Interviewer: What surface does this nanobody cover on its target, a YhgA-like transposase from Peptostreptococcaceae?

The target sequence is: MDLTKIENLFNEEINFNELKQNTINYIKNLLENYKDTFLIECIDDLPEDMLFKDLDIEYNRTEIILNKDCKAKPSFRLVFKLINPITEDPLYIYEVEYNNSGEFSDEFLIDYYKSF

The starting binder is: QVQLVESGGGLVQAGGTLKLSCAASGSTDNIFRMAWYRQAPGKQRELVASINDAGRAAYADSVKGRFTISKDNAENTLYLRMNSLKPEDTAVYYCKANANIQGRRDSYWGQGTQVTVSS

Computed backbone of the complex, before any changes:
Amino acid sequence: MDLTKIENLFNEEINFNELKQNTINYIKNLLENYKDTFLIECIDDLPEDMLFKDLDIEYNRTEIILNKDCKAKPSFRLVFKLINPITEDPLYIYEVEYNNSGEFSDEFLIDYYKSF
Amino acid sequence: QVQLVESGGGLVQAGGTLKLSCAASGSTDNIFRMAWYRQAPGKQRELVASINDAGRAAYADSVKGRFTISKDNAENTLYLRMNSLKPEDTAVYYCKANANIQGRRDSYWGQGTQVTVSS
């Protein structure tokens, strides 16, 4: 078994480079317009004088969710770090989920130290 | 692992008030965010309001000032108080919970409750 072969086939099937960039652009827009989104829930958690739009977005990994309960079809998540651009410390993990057809289905913002 | 049961939907005249409830059970200690979504016929499901475990809330622009989300942590029940209802608010309203169980984030949905606002 060669997991690298599986990775290459998966990335080709989902057009990974394009999807990753589109997802980054989606997150960037969300951070710039945070007052109109659920992110306003976390505004007081940022360091003093920092806005969501200031955070750097760094791709971290892809997670593929297989063999789901009740014969549900597979899904996958693109996982990003949201990083303090001054200290370079990661503040959050942002997960964007796509369903079996490659359509957006869910998203999660998690404090970085709670993601483990 | 988390079950959500909505109630409180119904028929109301424009300008009226309605209060939705969503009772959560199961692994409720792992819930870090709850929300109300709605879906009108022929439209995509949209976020209405959300609340995190610190009690901070967010609202869609279309409902700001009219709707209030709150959570009773002792009873694990999410509420949506809807004032000044408009025909445009007619939709099935869904409760959603985000939980972090053993390092995996998942979403759980209720079955929905119908809200109908007549002119």

Designer: It covers an acidic helix with exposed hydrophobic side chains, plus strands carrying both charged and nonpolar residues. Every structure and outcome here is computed, with nothing measured in a lab. Numbering runs sequentially along each chain, without an antibody scheme.

Interviewer: Binder Phe32, in CDR1, grazes target Phe108 and Leu109. Does predicted binding get worse or better with F32Y?

Designer: Better, most likely, so this becomes the parent sequence, on which variants are built. Tyrosine only grazes the same pair, so the benefit may be indirect. Binder Asn100 and Arg105 gain contact with target Ile110 and Ser115 respectively, while binder Ala58 and Asn98 lose their packing on target Phe38 and Phe108.

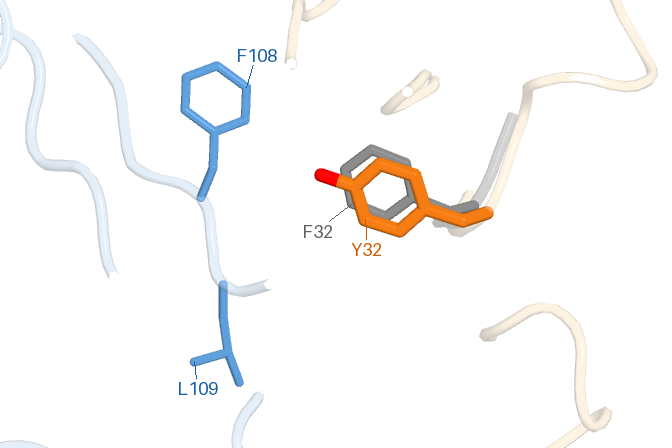
F32Y beside target Phe108 and Leu109, with the old side chain gray, the new one orange and target residues blue. Only one of the repeated predictions is pictured each time, with dashes for its possible hydrogen bonds; only those that persist from model to model count as bonds in the text.

Interviewer: Binder Arg56, in CDR2, lies against target Glu41 and forms salt bridges with Asp44 and Asp45. Is R56H expected to enhance or reduce affinity?

Designer: It is expected to do neither, and the parent sequence stays. Histidine loses the bridges but touches Glu41 and hydrogen-bonds to its backbone, which may compensate.

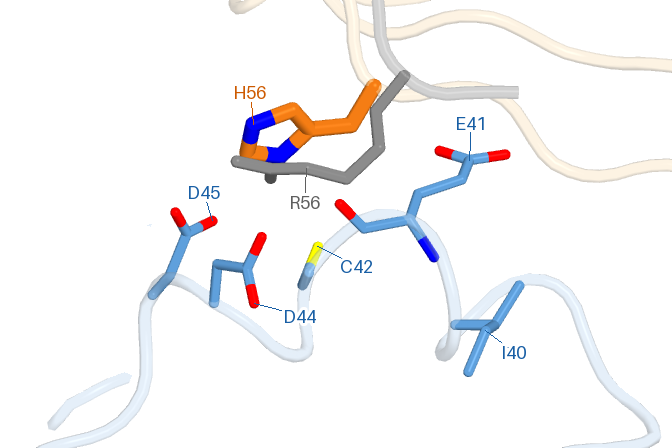
R56H with target Glu41, Asp44 and Asp45.

Interviewer: Binder Ala58, also in CDR2, scarcely reaches target Ile40 and Glu41. Does binding survive A58F intact?

Designer: Yes, and it is predicted to improve greatly. The ring rests against target Asp36, Thr37, Phe38 and Ile40, where a loop enters the helix, probably burying surface that a methyl group leaves open. Binder Asn52 also settles against target Glu41. The substitution is kept.

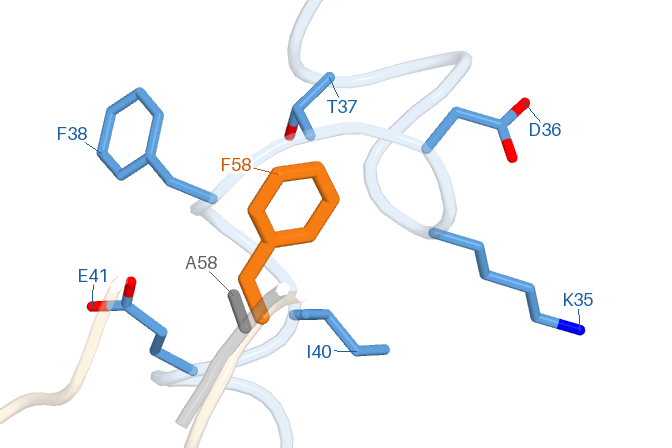
A58F with target Asp36, Thr37, Phe38 and Ile40.

Interviewer: In CDR3, binder Arg104 touches target Ile65 and sits near Arg77. Does R104F favour binding or disfavour it?

Designer: Favours it, by prediction, and it joins the parent sequence. Phenylalanine lies against both residues, plausibly replacing charge repulsion with packing. Binder Asp106 also switches its salt bridge from target Arg77 to Lys68.

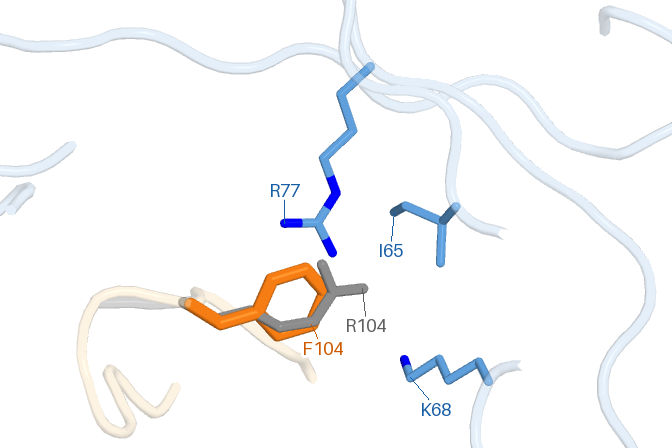
R104F with target Ile65, Lys68 and Arg77.

Interviewer: Binder Asn52, in CDR2, touches target Glu41 and hydrogen-bonds to its backbone. Would N52K tighten or loosen the modelled grip?

Designer: Loosen it. Lysine contacts target Glu41 and Cys42 and pairs with Asp45, but the backbone bond goes. Binder Arg56 also loses its hold on Glu41 and moves from Asp45 to Asp44, so the new charge seems to displace a neighbour.

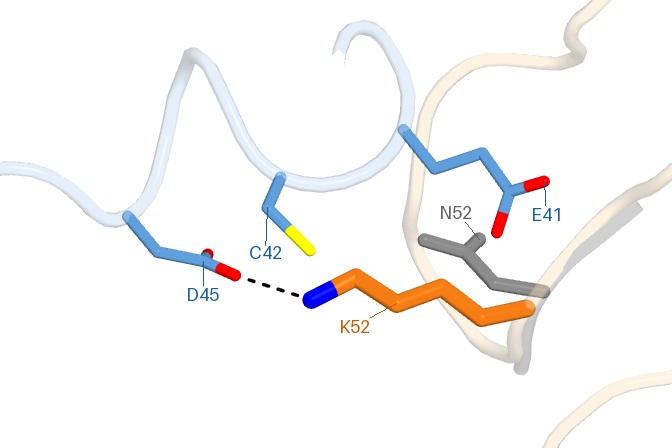
N52K with target Glu41, Cys42 and Asp45.

Interviewer: Binder Arg105, in CDR3, pairs with target Glu95, lies across Phe108, Ile110 and Ser115, and bonds to the Ser115 backbone. Its own backbone bonds to target Arg77, and its charge is near Arg61. Does R105F improve complementarity?

Designer: No, predicted binding worsens sharply. Phenylalanine keeps the Arg77 bond and the Phe108 and Ile110 packing, but loses Glu95 and Ser115. Binder Asn100 also lets go of target Ile110 and Lys114. A ring apparently cannot replace arginine's polar tip.

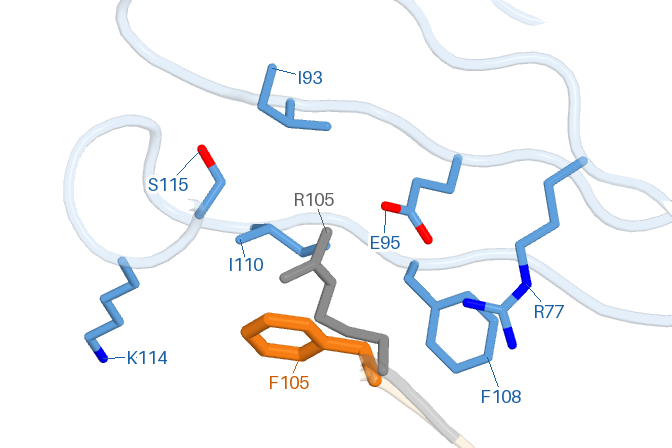
R105F with target Glu95, Phe108, Ile110 and Ser115.

Interviewer: Binder Lys96, in CDR3, forms a salt bridge with target Asp106. Does predicted binding get worse or better with K96H?

Designer: Most likely neither, so lysine stays. Histidine makes no lasting target contact, suggesting that this bridge is dispensable.

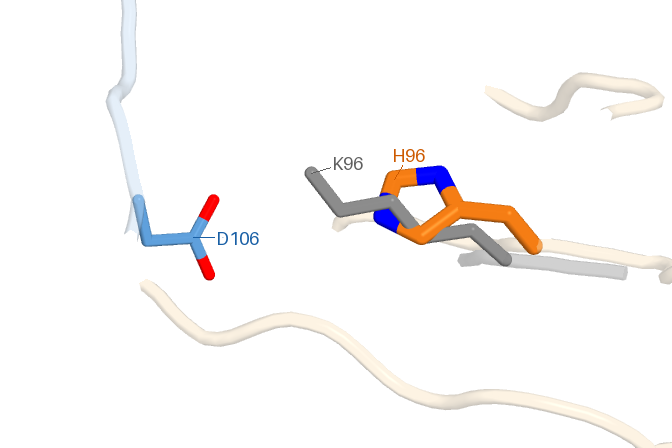
K96H with target Asp106.

Interviewer: Binder Phe58 covers target Asp36, Thr37, Phe38 and Ile40. Is F58Y expected to be affinity-enhancing or affinity-reducing?

Designer: Expected to be neither, and phenylalanine remains. Tyrosine keeps that packing and adds a hydrogen bond to the Asp36 backbone, which may only repay the cost of removing water from its hydroxyl.

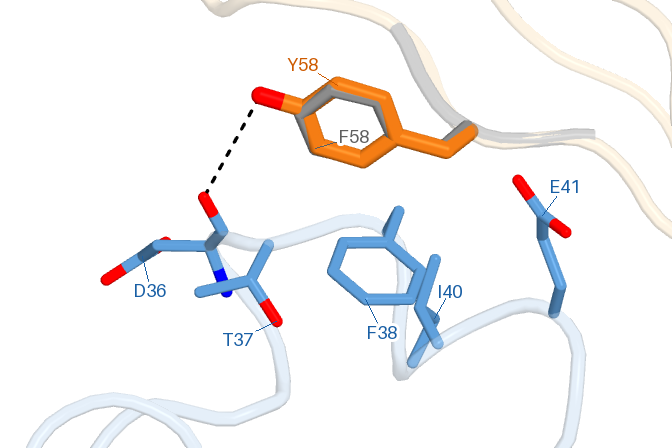
F58Y with target Asp36, Thr37, Phe38 and Ile40.

Interviewer: Binder Ser107, in CDR3, hydrogen-bonds to target Asp106. Does binding survive S107V intact?

Designer: No, it is predicted to weaken severely. The variant cannot be placed reliably on the target, so its contacts are unknown. Valine lacks the hydroxyl, and its branched shape may crowd this polar site.

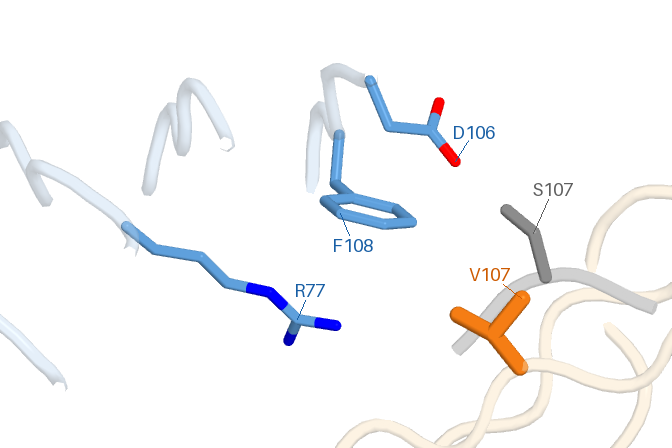
S107V with target Arg77, Asp106 and Phe108.

Interviewer: Binder Ser50, in CDR2, hydrogen-bonds to target Glu41. Does S50F favour binding or disfavour it?

Designer: The prediction strongly disfavours it. The ring meets target Phe38, Ile40 and Glu41 but cannot make that bond, and binder Arg33, Asn52 and Arg56 each lose a contact with Glu41. Bulk probably disrupts the cluster around this glutamate.

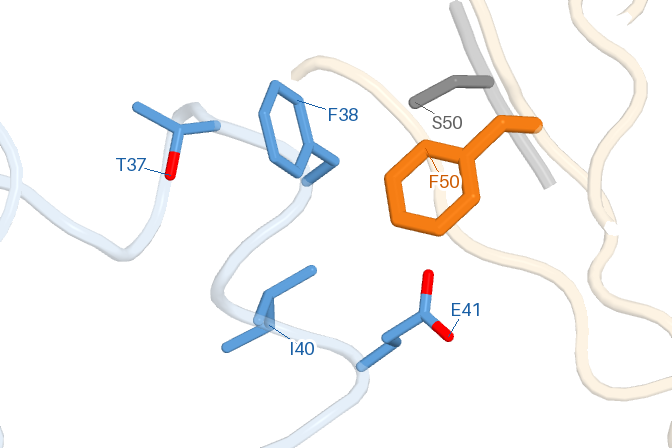
S50F with target Phe38, Ile40 and Glu41.

Interviewer: Starting from the same serine and its bond to target Glu41, would S50R tighten or loosen the grip?

Designer: Loosen it greatly, as modelled. Arginine touches target Phe38 and even forms a salt bridge with Glu41, yet the same binder neighbours again lose contacts there. Small size appears to matter more than complementary charge.

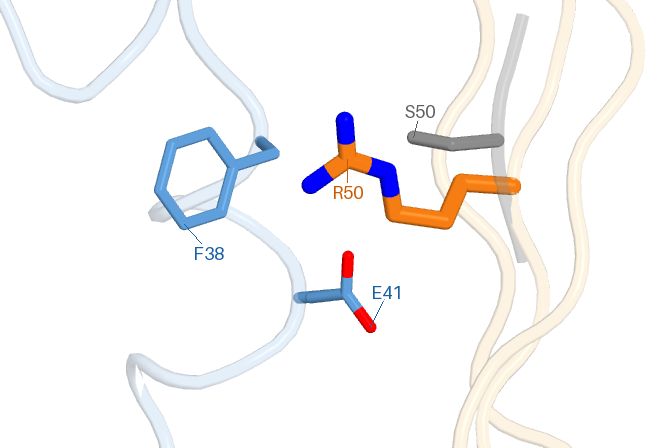
S50R with target Phe38 and Glu41.

Interviewer: Return to binder Arg105, which reaches target Glu95 and Ser115 across Phe108 and Ile110. Does R105P improve complementarity?

Designer: No, computed binding worsens. Proline keeps the backbone bond to target Arg77 and touches Glu95, Phe108 and Ile110, but the missing salt bridge and Ser115 bond probably cost it. The contacts do not clearly explain why it suffers less than phenylalanine.

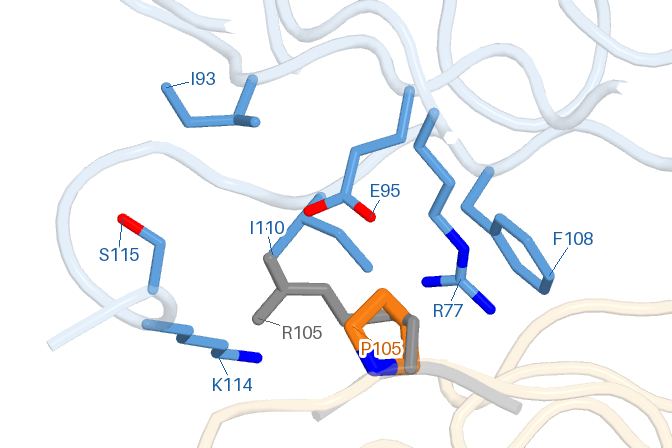
R105P with target Arg77, Glu95, Phe108 and Ile110.

Interviewer: Binder Phe58 spans the target's loop and helix, from Asp36 to Ile40. Does predicted binding get worse or better with F58L?

Designer: Much worse, most likely. Leucine retains target Phe38 and Ile40 but misses Asp36 and Thr37. Hydrophobicity alone seems insufficient without the breadth of an aromatic ring.

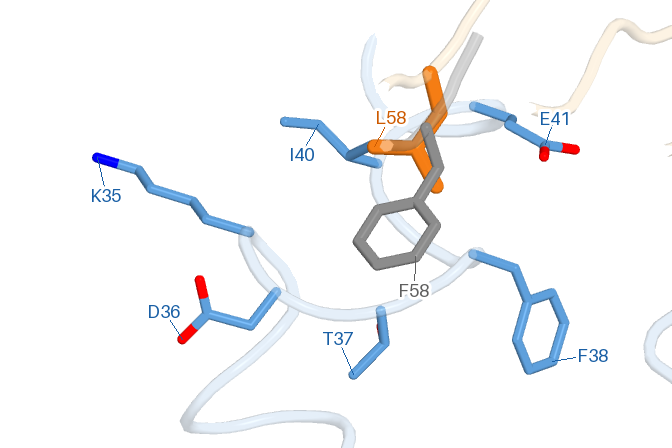
F58L with target Asp36, Thr37, Phe38 and Ile40.

Interviewer: In the current parent sequence, Arg56 touches target Glu41, bonds to its backbone and pairs with Asp45. Is R56H expected to enhance or reduce affinity in this setting?

Designer: Again it is expected to do neither, so arginine stays. Histidine preserves the Glu41 contacts and leans on target Asp44, suggesting that the salt bridge is optional.

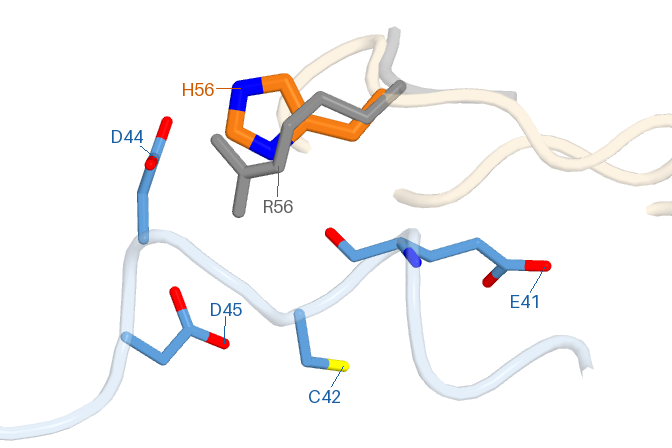
R56H with target Glu41, Cys42, Asp44 and Asp45.

Interviewer: The binder's own Asp106, in CDR3, pairs with target Lys68. Does binding survive D106H intact?

Designer: Yes, intact in the prediction, though with no gain to carry forward. Histidine merely brushes target Phe108, so the lost bridge probably contributes little.

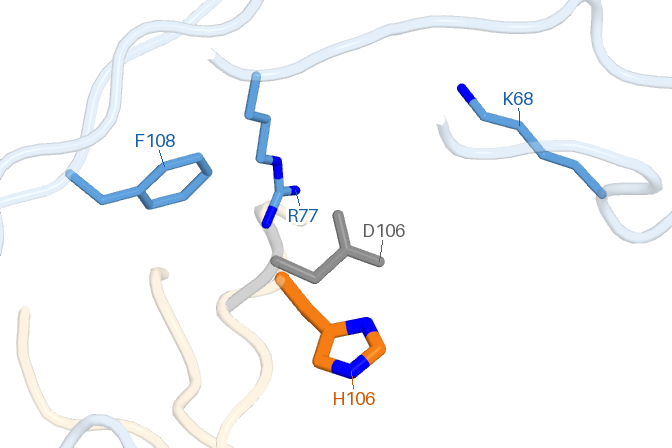
D106H with target Lys68, Arg77 and Phe108.

Interviewer: Binder Tyr32 now rests on target Ile110. Does Y32E favour binding or disfavour it?

Designer: Disfavours it heavily, by prediction. Glutamate finds no stable partner, and binder Asn100 loses target Ile110 and Lys114. A charge likely suits this nonpolar patch poorly, and the ring may also support CDR3.

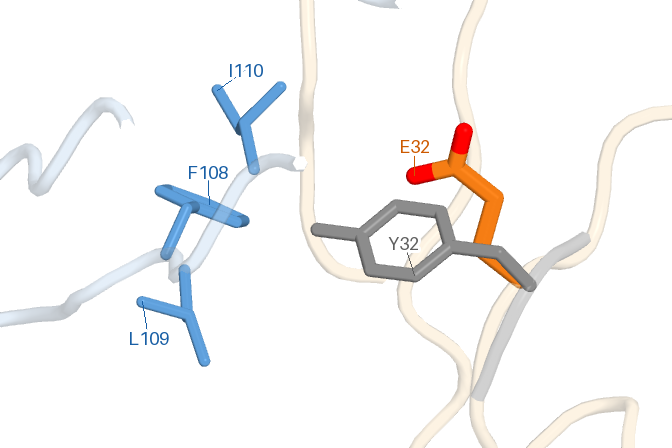
Y32E with target Phe108, Leu109 and Ile110.

Interviewer: Take binder Asp106 and its bridge to target Lys68 again. Would D106T tighten or loosen the modelled grip?

Designer: Neither, likely, and the parent sequence stands. Threonine only skims target Arg77 and Phe108. Like histidine, it suggests that this position needs no negative charge.

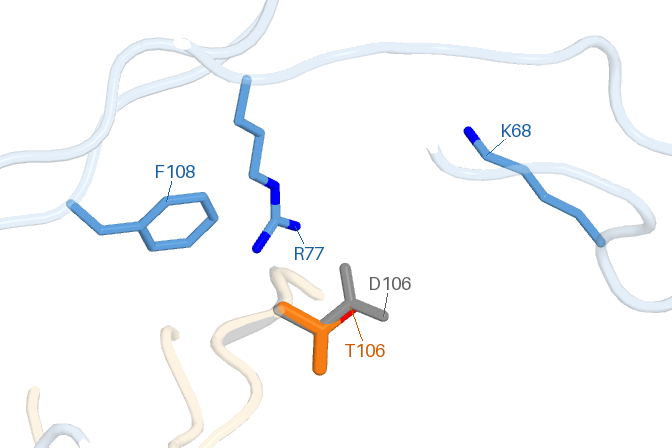
D106T with target Lys68, Arg77 and Phe108.

Interviewer: Binder Arg105 combines packing with polar links to target Glu95 and Ser115. Does R105N improve complementarity?

Designer: No, predicted binding is far worse. Asparagine keeps the Arg77 bond and contact with target Phe108 and Ile110, but seems too short for those polar links. Binder Asn100 again loses its hold on the target.

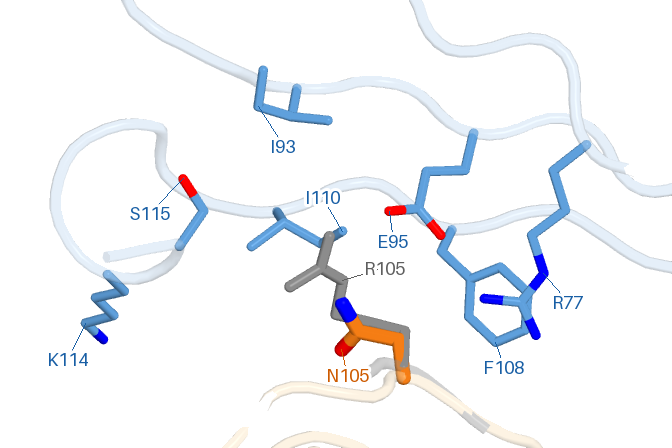
R105N with target Glu95, Phe108, Ile110 and Ser115.

Interviewer: Binder Asn100 itself, in CDR3, sits against target Ile110 and hydrogen-bonds to the Lys114 backbone. Does predicted binding get worse or better with N100E?

Designer: Much worse, most likely. Glutamate hardly reaches Lys114, and binder Arg105 and Arg56 lose their bonds to the target backbone. Asparagine's amide can donate a hydrogen bond while a carboxylate cannot, which may explain the loss.

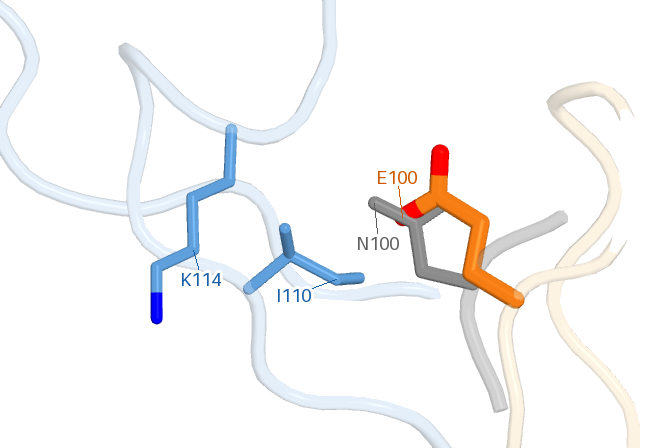
N100E with target Ile110 and Lys114.

Interviewer: Which variant ranks best overall?

Designer: F32Y/A58F/R104F, which has a confidently modelled interface and is predicted to bind far better than the start.

Its sequence is: QVQLVESGGGLVQAGGTLKLSCAASGSTDNIYRMAWYRQAPGKQRELVASINDAGRAFYADSVKGRFTISKDNAENTLYLRMNSLKPEDTAVYYCKANANIQGFRDSYWGQGTQVTVSS

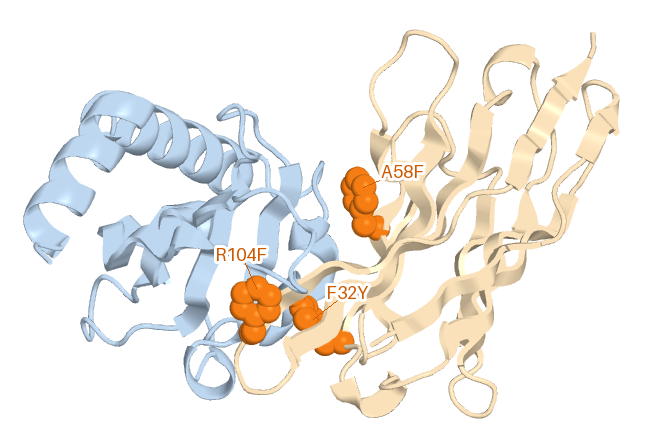
The whole final complex, with the target pale blue, the binder pale orange and the F32Y/A58F/R104F side chains as orange spheres.

Interviewer: What does this target want from a binder?

Designer: At the helix, the predictions favour an aromatic ring at binder position 58, either phenylalanine or tyrosine. They also favour small, polar Ser50 and Asn52, which hold target Glu41 alongside binder Arg33. Over the strands and the target's tail, they favour binder Tyr32 and Asn100 against target Ile110, binder Phe104 against target Ile65 and Arg77, binder Arg105 reaching target Glu95 and Ser115, and binder Ser107 bonding to target Asp106.

Binder positions 56, 96 and 106 tolerate the substitutions tried, despite losing salt bridges. The predictions argue against bulk at 50, lysine at 52, glutamate at 32 or 100, smaller aliphatic residues at 58, valine at 107, and replacing Arg105. A new salt bridge seems a poor trade when it disturbs the hydrogen bonds around it.